# Side-chain choices in a minibinder against a DUF995 protein

The starting design was a 68-residue helical minibinder, modelled against a DUF995 domain-containing protein from the Rhizobium/Agrobacterium group. All structures and binding outcomes here were computed, and none was measured.

Target sequence: MFKHSTFAPLIAVALFCLPAGAQAESFKSLTGQGYAVGPLAKNKAGIWGWTFMKSGTRYFCEMKVGVAYSGKEGMIGFTSSGRTISIDRGTYEANIGGPDASLPQYEDLKAGRLRASDVGSCRKQA

Starting binder: QSAKKKELKRALKEKEDDIKSSFSPKTFKQMKKAAKEYKKTGKIPKVKGFSLKMRQSLRFYIALLAIN

Folding the sequences together gives this model.
């Protein structure tokens, strides 16, 4: 009854639950563990993001930002193909009815001065 | 100038392709409809159920439309 069938399902469930959570990390988890954030870059797949590194262990965290302010006068859009599109801030704000407080600054993104909302999926690097 | 105009038209096409690849076909159609409404009224319509990322992407797309 409880010797061979019951224990086997429990063991299988435990094994099933471990790998996904241990390999997926969040911005808050990695920064809370003391990972250092590198500069903004594209990975091999052309996805914008940052390498988070601690003691030889590396994660790549994808950027979730599609649009950012750049300096006082500029805007940058980031495409899914890894390209950038630039327009002037004045044109953007005139057409949307004023400043967009939801947008990050590109200078902060480049430097790895990130908010949790800037960062998407983090995956451990080989 | 002609080179600048070509660059801006290319940027518009790139953003359109970005929206198409980044979002569901339904969301893409909703963004195209919102852009068409903007061209008629001069105002960005509010689209029900759009996330912050969708709204930011739509705003950037509309700004590109306005300069082309």
């Amino acid at each position: 009854m409880f010797k061979h069938s019951t224990f086997a399902p429990l063991i299988a469930v435990a094994l099933f639950c471990l790998p996904a959570g241990a390999q997926a990390e969040s911005f808050k988890s990695l920064t809370g563990q003391g990972y250092a954030v590198g500069p903004l870059a594209k990975n091999k797949a052309g996805i914008w993001g940052w390498t988070f590194m601690k003691s030889g262990t590396r994660y790549f965290c994808e950027m979730k930002v599609g649009v950012a302010y750049s300096g006082k006068e500029g805007m940058i859009g980031f495409t899914s193909s890894g390209r950038t599109i630039s327009i002037d801030r004045g044109t953007y704000e005139a057409n949307i009815g004023g400043p967009d407080a939801s947008l990050p600054q590109y200078e902060d993104l480049k430097a790895g001065r990130l908010r949790a909302s800037d960062v998407g999926s983090c995956r451990k690097q080989a | 100038q002609s080179a600048k105009k070509k660059e801006l038209k290319r940027a518009l096409k790139e953003k359109e392709d970005d929206i198409k690849s980044s979002f569901s076909p339904k969301t893409f159609k909703q963004m195209k409809k919102a852009a068409k409404e903007y061209k008629k009224t001069g105002k960005i319509p509010k689209v029900k159920g759009f996330s912050l990322k969708m709204r930011q992407s739509l705003r950037f797309y509309i700004a590109l439309l306005a300069i082309n």

Binder helix 3 lay across a hydrophobic patch, with F60 among target V67, G77, I85, I87, Y92 and their neighbours. Nearby, binder Q56 hydrogen-bonded to target S102, and binder R59 formed a salt bridge with target D100. Helix 1 met a more polar stretch around target T79, S80 and R83, while helix 2 and the following loop reached target N95 and I96.

Each candidate was made from, and compared with, the best design so far, called the template. Residues belong to the binder unless labelled as the target's.

## The rim near target S80 and S102

The first candidate, S22P+L52D, ranked far lower than the starting design. S22 had only grazed target S80, as L52 had target S102, and the candidate could not be placed reliably. Such light contacts hardly explain the drop, though proline may have distorted the end of helix 1.

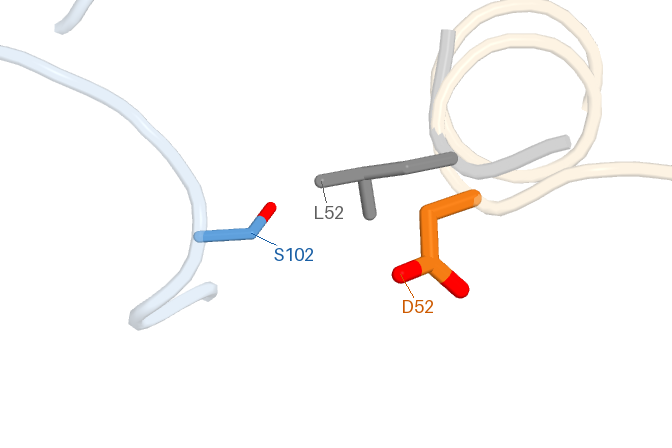
L52D near target S102, with the candidate overlaid on the earlier pose, the old side chain in gray, the new one in orange and the target in blue. Only one of the repeated predictions is pictured each time, with dashes for its possible hydrogen bonds; the description keeps to bonds found in a majority of the models.

D18H+I44T sharply reduced predicted binding. D18 had hydrogen-bonded to the side chain and backbone of target S80, and I44 had rested against target I96. With no dependable pose to inspect, either the lost carboxylate or the more polar loop residue could have been responsible.

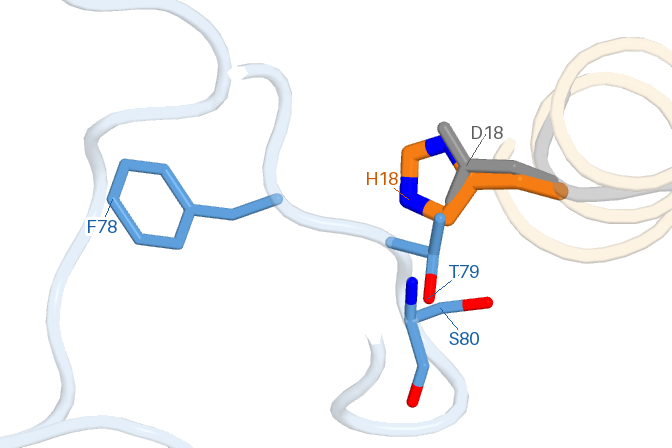
D18H overlaid on the earlier pose, beside target F78, T79 and S80.

With S22T+F23V, predicted binding improved, and this candidate became the template. T22 brushed target S80 just as serine had, and neither residue at loop position 23 made steady contact. Elsewhere, E14 settled against target T79, Y38 against target N95, and K53 bonded to the backbone of target S117, while S21 lost its bond to target S80. The benefit therefore seemed indirect, perhaps a change in how the helices sat.

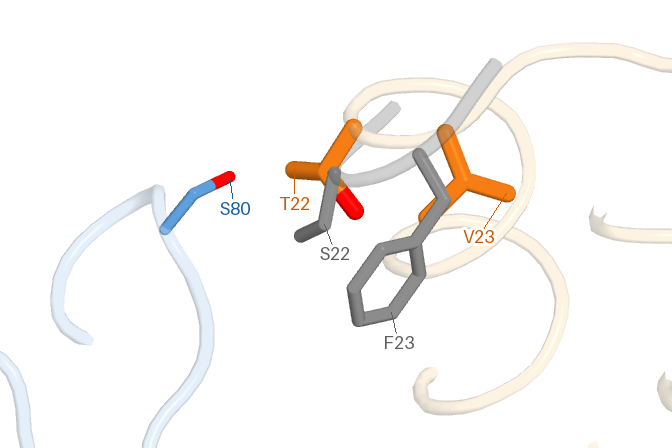
S22T+F23V, shown with target S80.

## Helix 3 and the hydrophobic patch

Predicted affinity was far lower for L52I+Q56R, which had no trustworthy pose. In the template, L52 lay against target S102, while Q56 hydrogen-bonded to that serine's backbone and side chain and touched target L103. An amide can both donate and accept hydrogen bonds, which the longer arginine cannot mimic, although isoleucine may also have contributed.

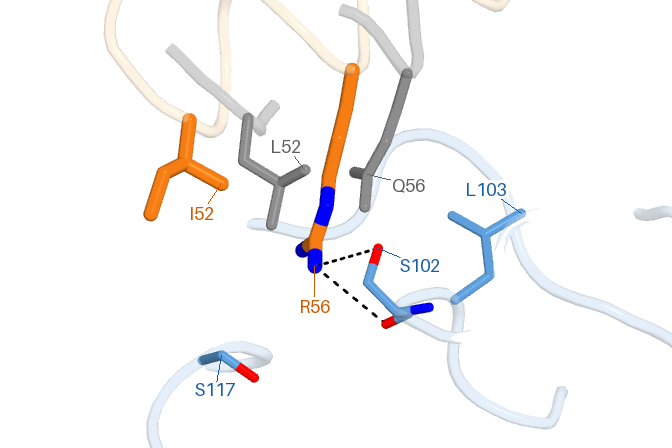
L52I+Q56R beside target S102, L103 and S117.

R59L+F60I ranked far below the template, and its placement was uncertain. R59 had combined its salt bridge to target D100 with contacts to target Y92 and I96, and F60 had filled the hydrophobic patch. Leucine has no charge and isoleucine lacks the ring's reach, so hydrophobicity alone was apparently insufficient for this pair.

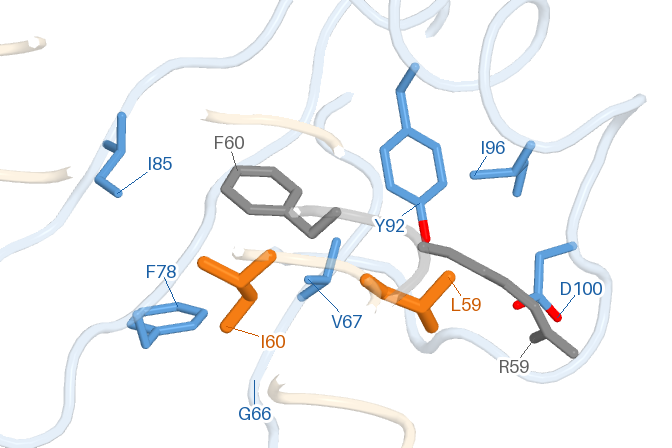
R59L+F60I among target V67, I85, Y92, I96 and D100.

D18G+F60L also gave much lower predicted affinity, without a credible pose. Glycine removed the side chain that bonded to target S80 and may have loosened helix 1. Leucine offered less surface than phenylalanine for target V67, G77 and I87. The two effects could not be separated.

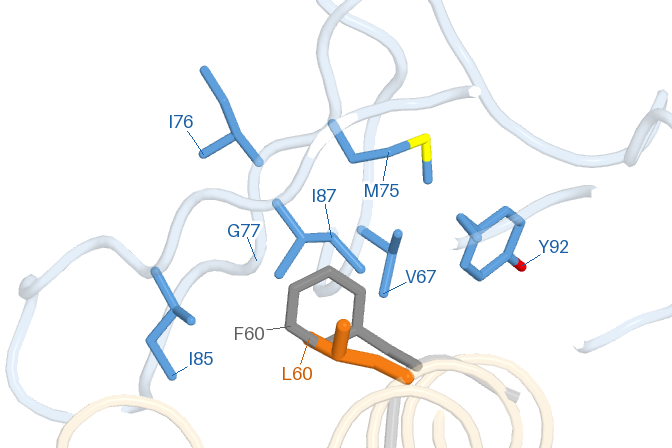
F60L overlaid on the earlier pose, among target residues including V67, G77, I85, I87 and Y92.

For L52Y+I67V, predicted binding was reduced. Y52 gained a hydrogen bond to target S102, but the shorter V67 kept only target T91 and lost target I87. E14 also lost packing against target T79 and R83, and K53 its bond to target S117. New contacts, including K15 with target I85, apparently did not compensate.

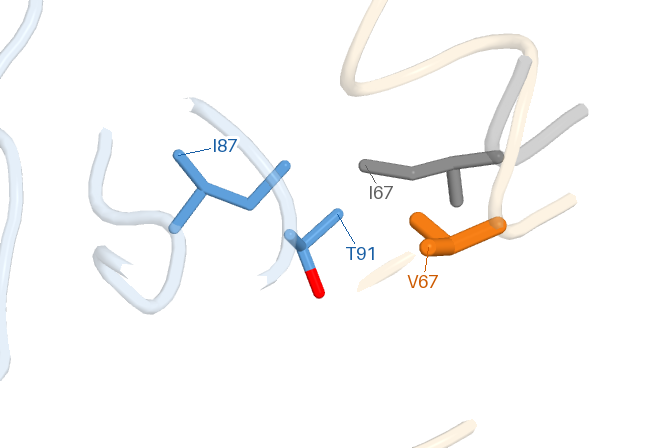
I67V beside target I87 and T91.

L64I+I67N ranked far lower and could not be positioned with confidence. L64 had covered target I85, and I67 target I87 and T91. A polar amide probably suited that largely nonpolar surface poorly, and the branching of isoleucine at 64 may have added strain.

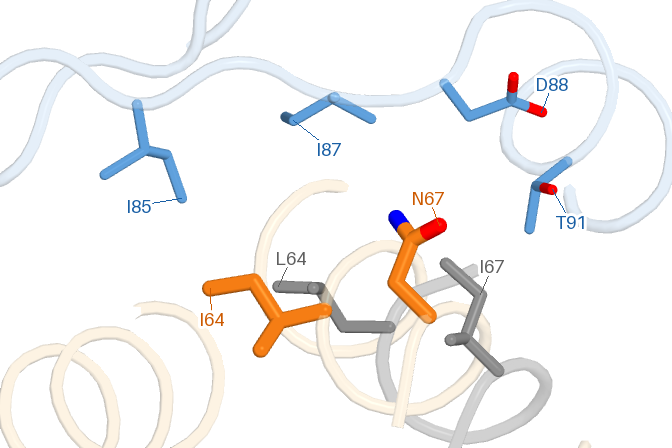
L64I+I67N with target I85, I87, D88 and T91.

Y38H+I67M ranked higher and was carried forward. H38 preserved tyrosine's packing and backbone hydrogen bond with target N95. M67 kept target I87 and T91 and also reached target Y92, suggesting that a long, flexible, nonpolar side chain fitted well. On helix 1, K4 gained a bond to the backbone of target S86 and E7 met target I85, although E14 and D18 lost some packing and R10 approached the like-charged target R83. Neither substitution could be credited alone.

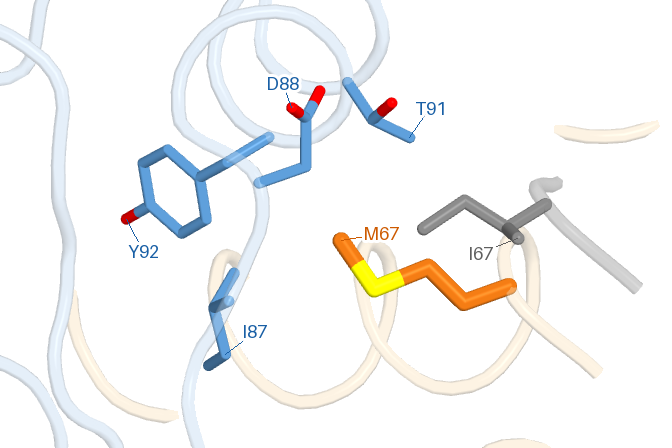
I67M beside target I87, D88, T91 and Y92.

## Around target R83, I96 and D100

E14S+R59F greatly reduced predicted binding, leaving no reliable pose. E14 had been hydrogen-bonded to target T79, S80 and S81 and paired with target R83, while R59 paired with target D100. Removing both salt bridges at once was a plausible cause.

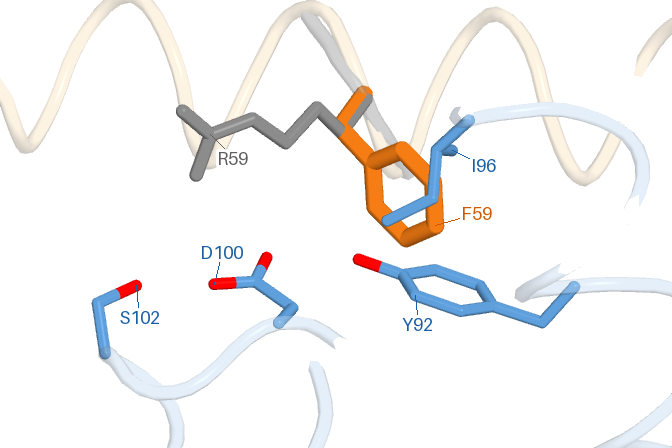
R59F overlaid on the earlier pose, near target Y92, I96, D100 and S102.

Predicted affinity was higher with D18E+I44V, which became the template. D18 had by then been merely resting against target S80, and E18 only skimmed it, while V44 retained the contact with target I96. L8 gained target I85, and M67 lost target Y92. Both substitutions conserved side-chain chemistry, but the contacts did not clearly explain the gain.

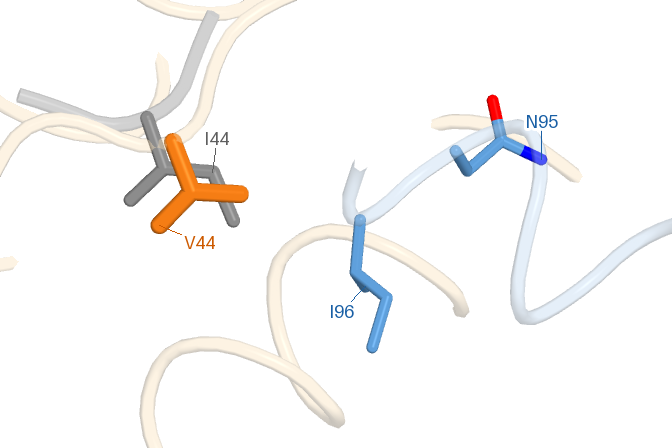
I44V next to target N95 and I96.

R59N+F60K ranked far lower, and the binder shifted on the target. N59 made no steady contact, giving up the salt bridge to target D100. K60 left the site formed by target G66, V67, G77 and I87 and scarcely reached target T91, while V44 came away from target I96. The cost of burying a charge probably compounded the loss of the ring and the ion pair.

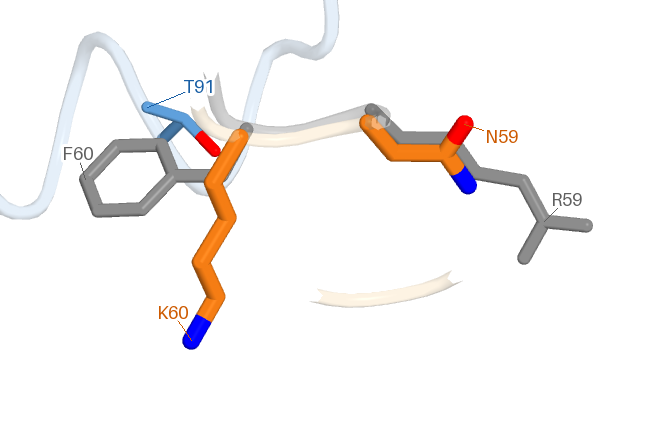
R59N+F60K near target T91, with the old binder overlaid on the new pose.

## Helices 1 and 3 along the target's strands and loops

E7Q+I62V left predicted binding essentially unchanged, so the template stayed. Q7 lay against target I85 as glutamate had, and V62 lost only a marginal contact with target N95. Neither the charge at 7 nor that contact seemed important.

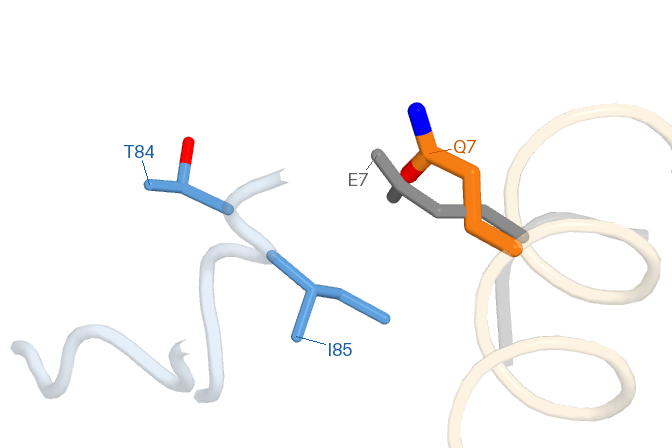
E7Q beside target T84 and I85.

With E14R+A66G, predicted affinity was much lower. R14 still touched target T79, but the hydrogen-bond network was gone, and a positive charge now faced target R83. G66 largely lost alanine's contact with target N95 and may have weakened helix 3. The charge reversal was a likely contributor, though it was not tested alone.

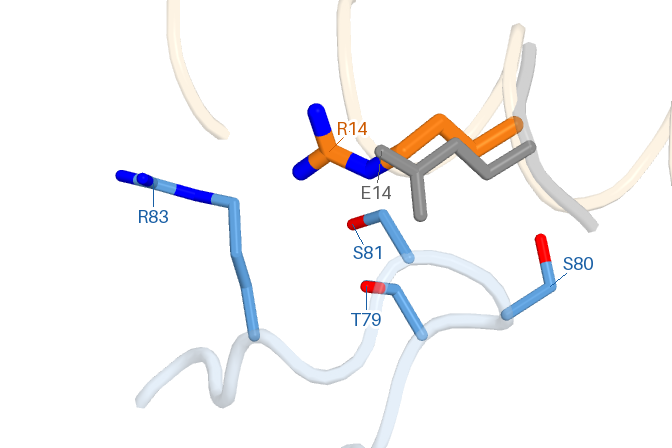
E14R with target T79, S80, S81 and R83.

F60Y+A63R ranked far beneath the template and yielded no convincing pose. Tyrosine added a hydroxyl to a ring that had occupied a nonpolar site, and arginine replaced a methyl group that had sat against target Y92. Either could have crowded the interface.

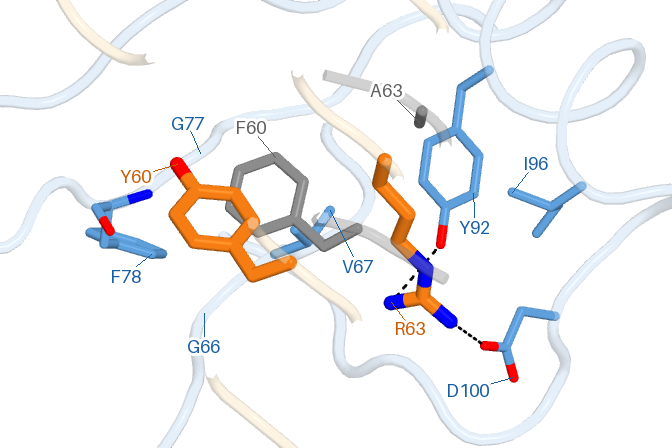
F60Y+A63R among target residues including G66, V67, G77, Y92 and I96.

Predicted binding was heavily reduced by Q56V+F60S, again with uncertain placement. Valine could not reproduce glutamine's hydrogen bonds to target S102, and serine was presumably too small and polar to replace the ring beside target V67 and G77.

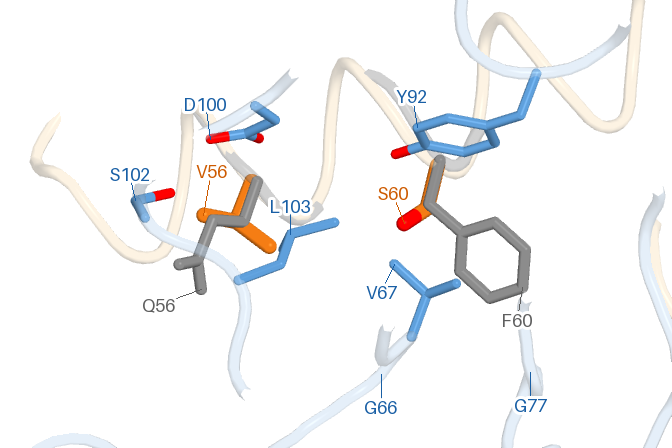
Q56V+F60S overlaid on the earlier pose, near target V67, G77, S102 and L103.

E7V+L52D ranked about level with the template and was not kept. V7 maintained the contact with target I85. D52 let go of target S102, but Q56 gained packing and R59 a hydrogen bond there, perhaps offsetting that loss and others at K4 and L8. This tolerance of aspartate pointed toward proline as the problem in S22P+L52D, although the templates differed.

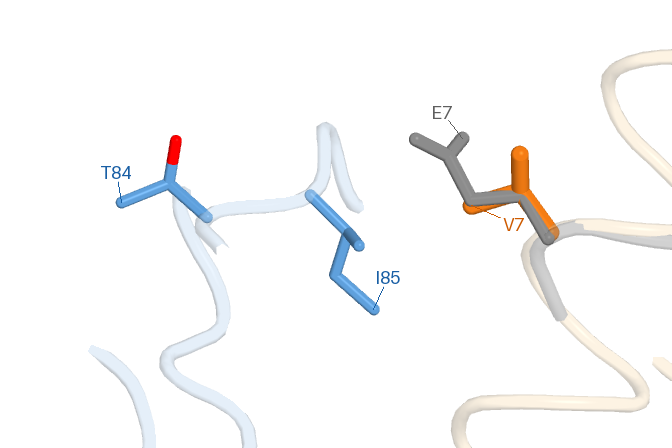
E7V beside target T84 and I85.

A11V+V44S gave far lower predicted affinity. V11 pressed against target T79 and I85, which alanine had hardly reached, while E14 lost its bonds to the backbone of target S80 and S81. S44 exchanged nonpolar contact with target I96 for a backbone hydrogen bond. Extra bulk may have displaced helix 1, and a polar residue at 44 was also suspect, as in D18H+I44T.

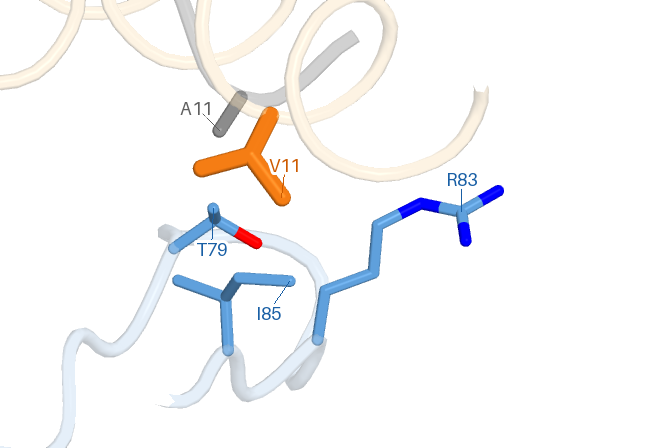
A11V with target T79, R83 and I85.

## The whole interface

The best design carried S22T+F23V, Y38H+I67M and D18E+I44V. It ranked far higher than the start, and its interface was predicted with confidence.

Final binder: QSAKKKELKRALKEKEDEIKSTVSPKTFKQMKKAAKEHKKTGKVPKVKGFSLKMRQSLRFYIALLAMN

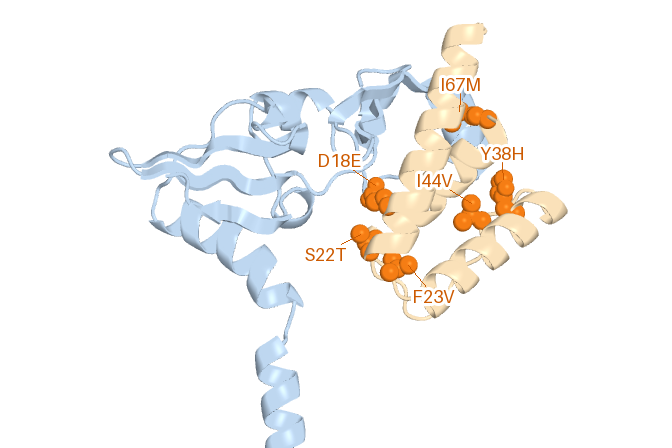
The final complex, with the target in pale blue, the binder in pale orange and the side chains that differ from the start as orange spheres.

The predictions favored keeping the centre of helix 3 intact: F60 against target G66, V67, G77 and I87, a positive R59 for target D100, and the Q56 amide for target S102. On helix 1, they favored an acidic E14 facing target T79, S80, S81 and R83. Around these, the best design used a long nonpolar residue at 67, a nonpolar one at 44 for target I96, a hydrogen-bonding ring at 38 for target N95, and alanines at 11, 63 and 66. Position 7 accepted varied chemistry.

Since substitutions always came in pairs, these single-position preferences remained inferences. The predictions argued against replacing F60, removing or reversing the charges at 14 and 59, putting polar residues at 44 or 67, enlarging 11 or 63, and introducing proline or glycine into the helices. They favored modest changes around the rim that preserved the central contacts.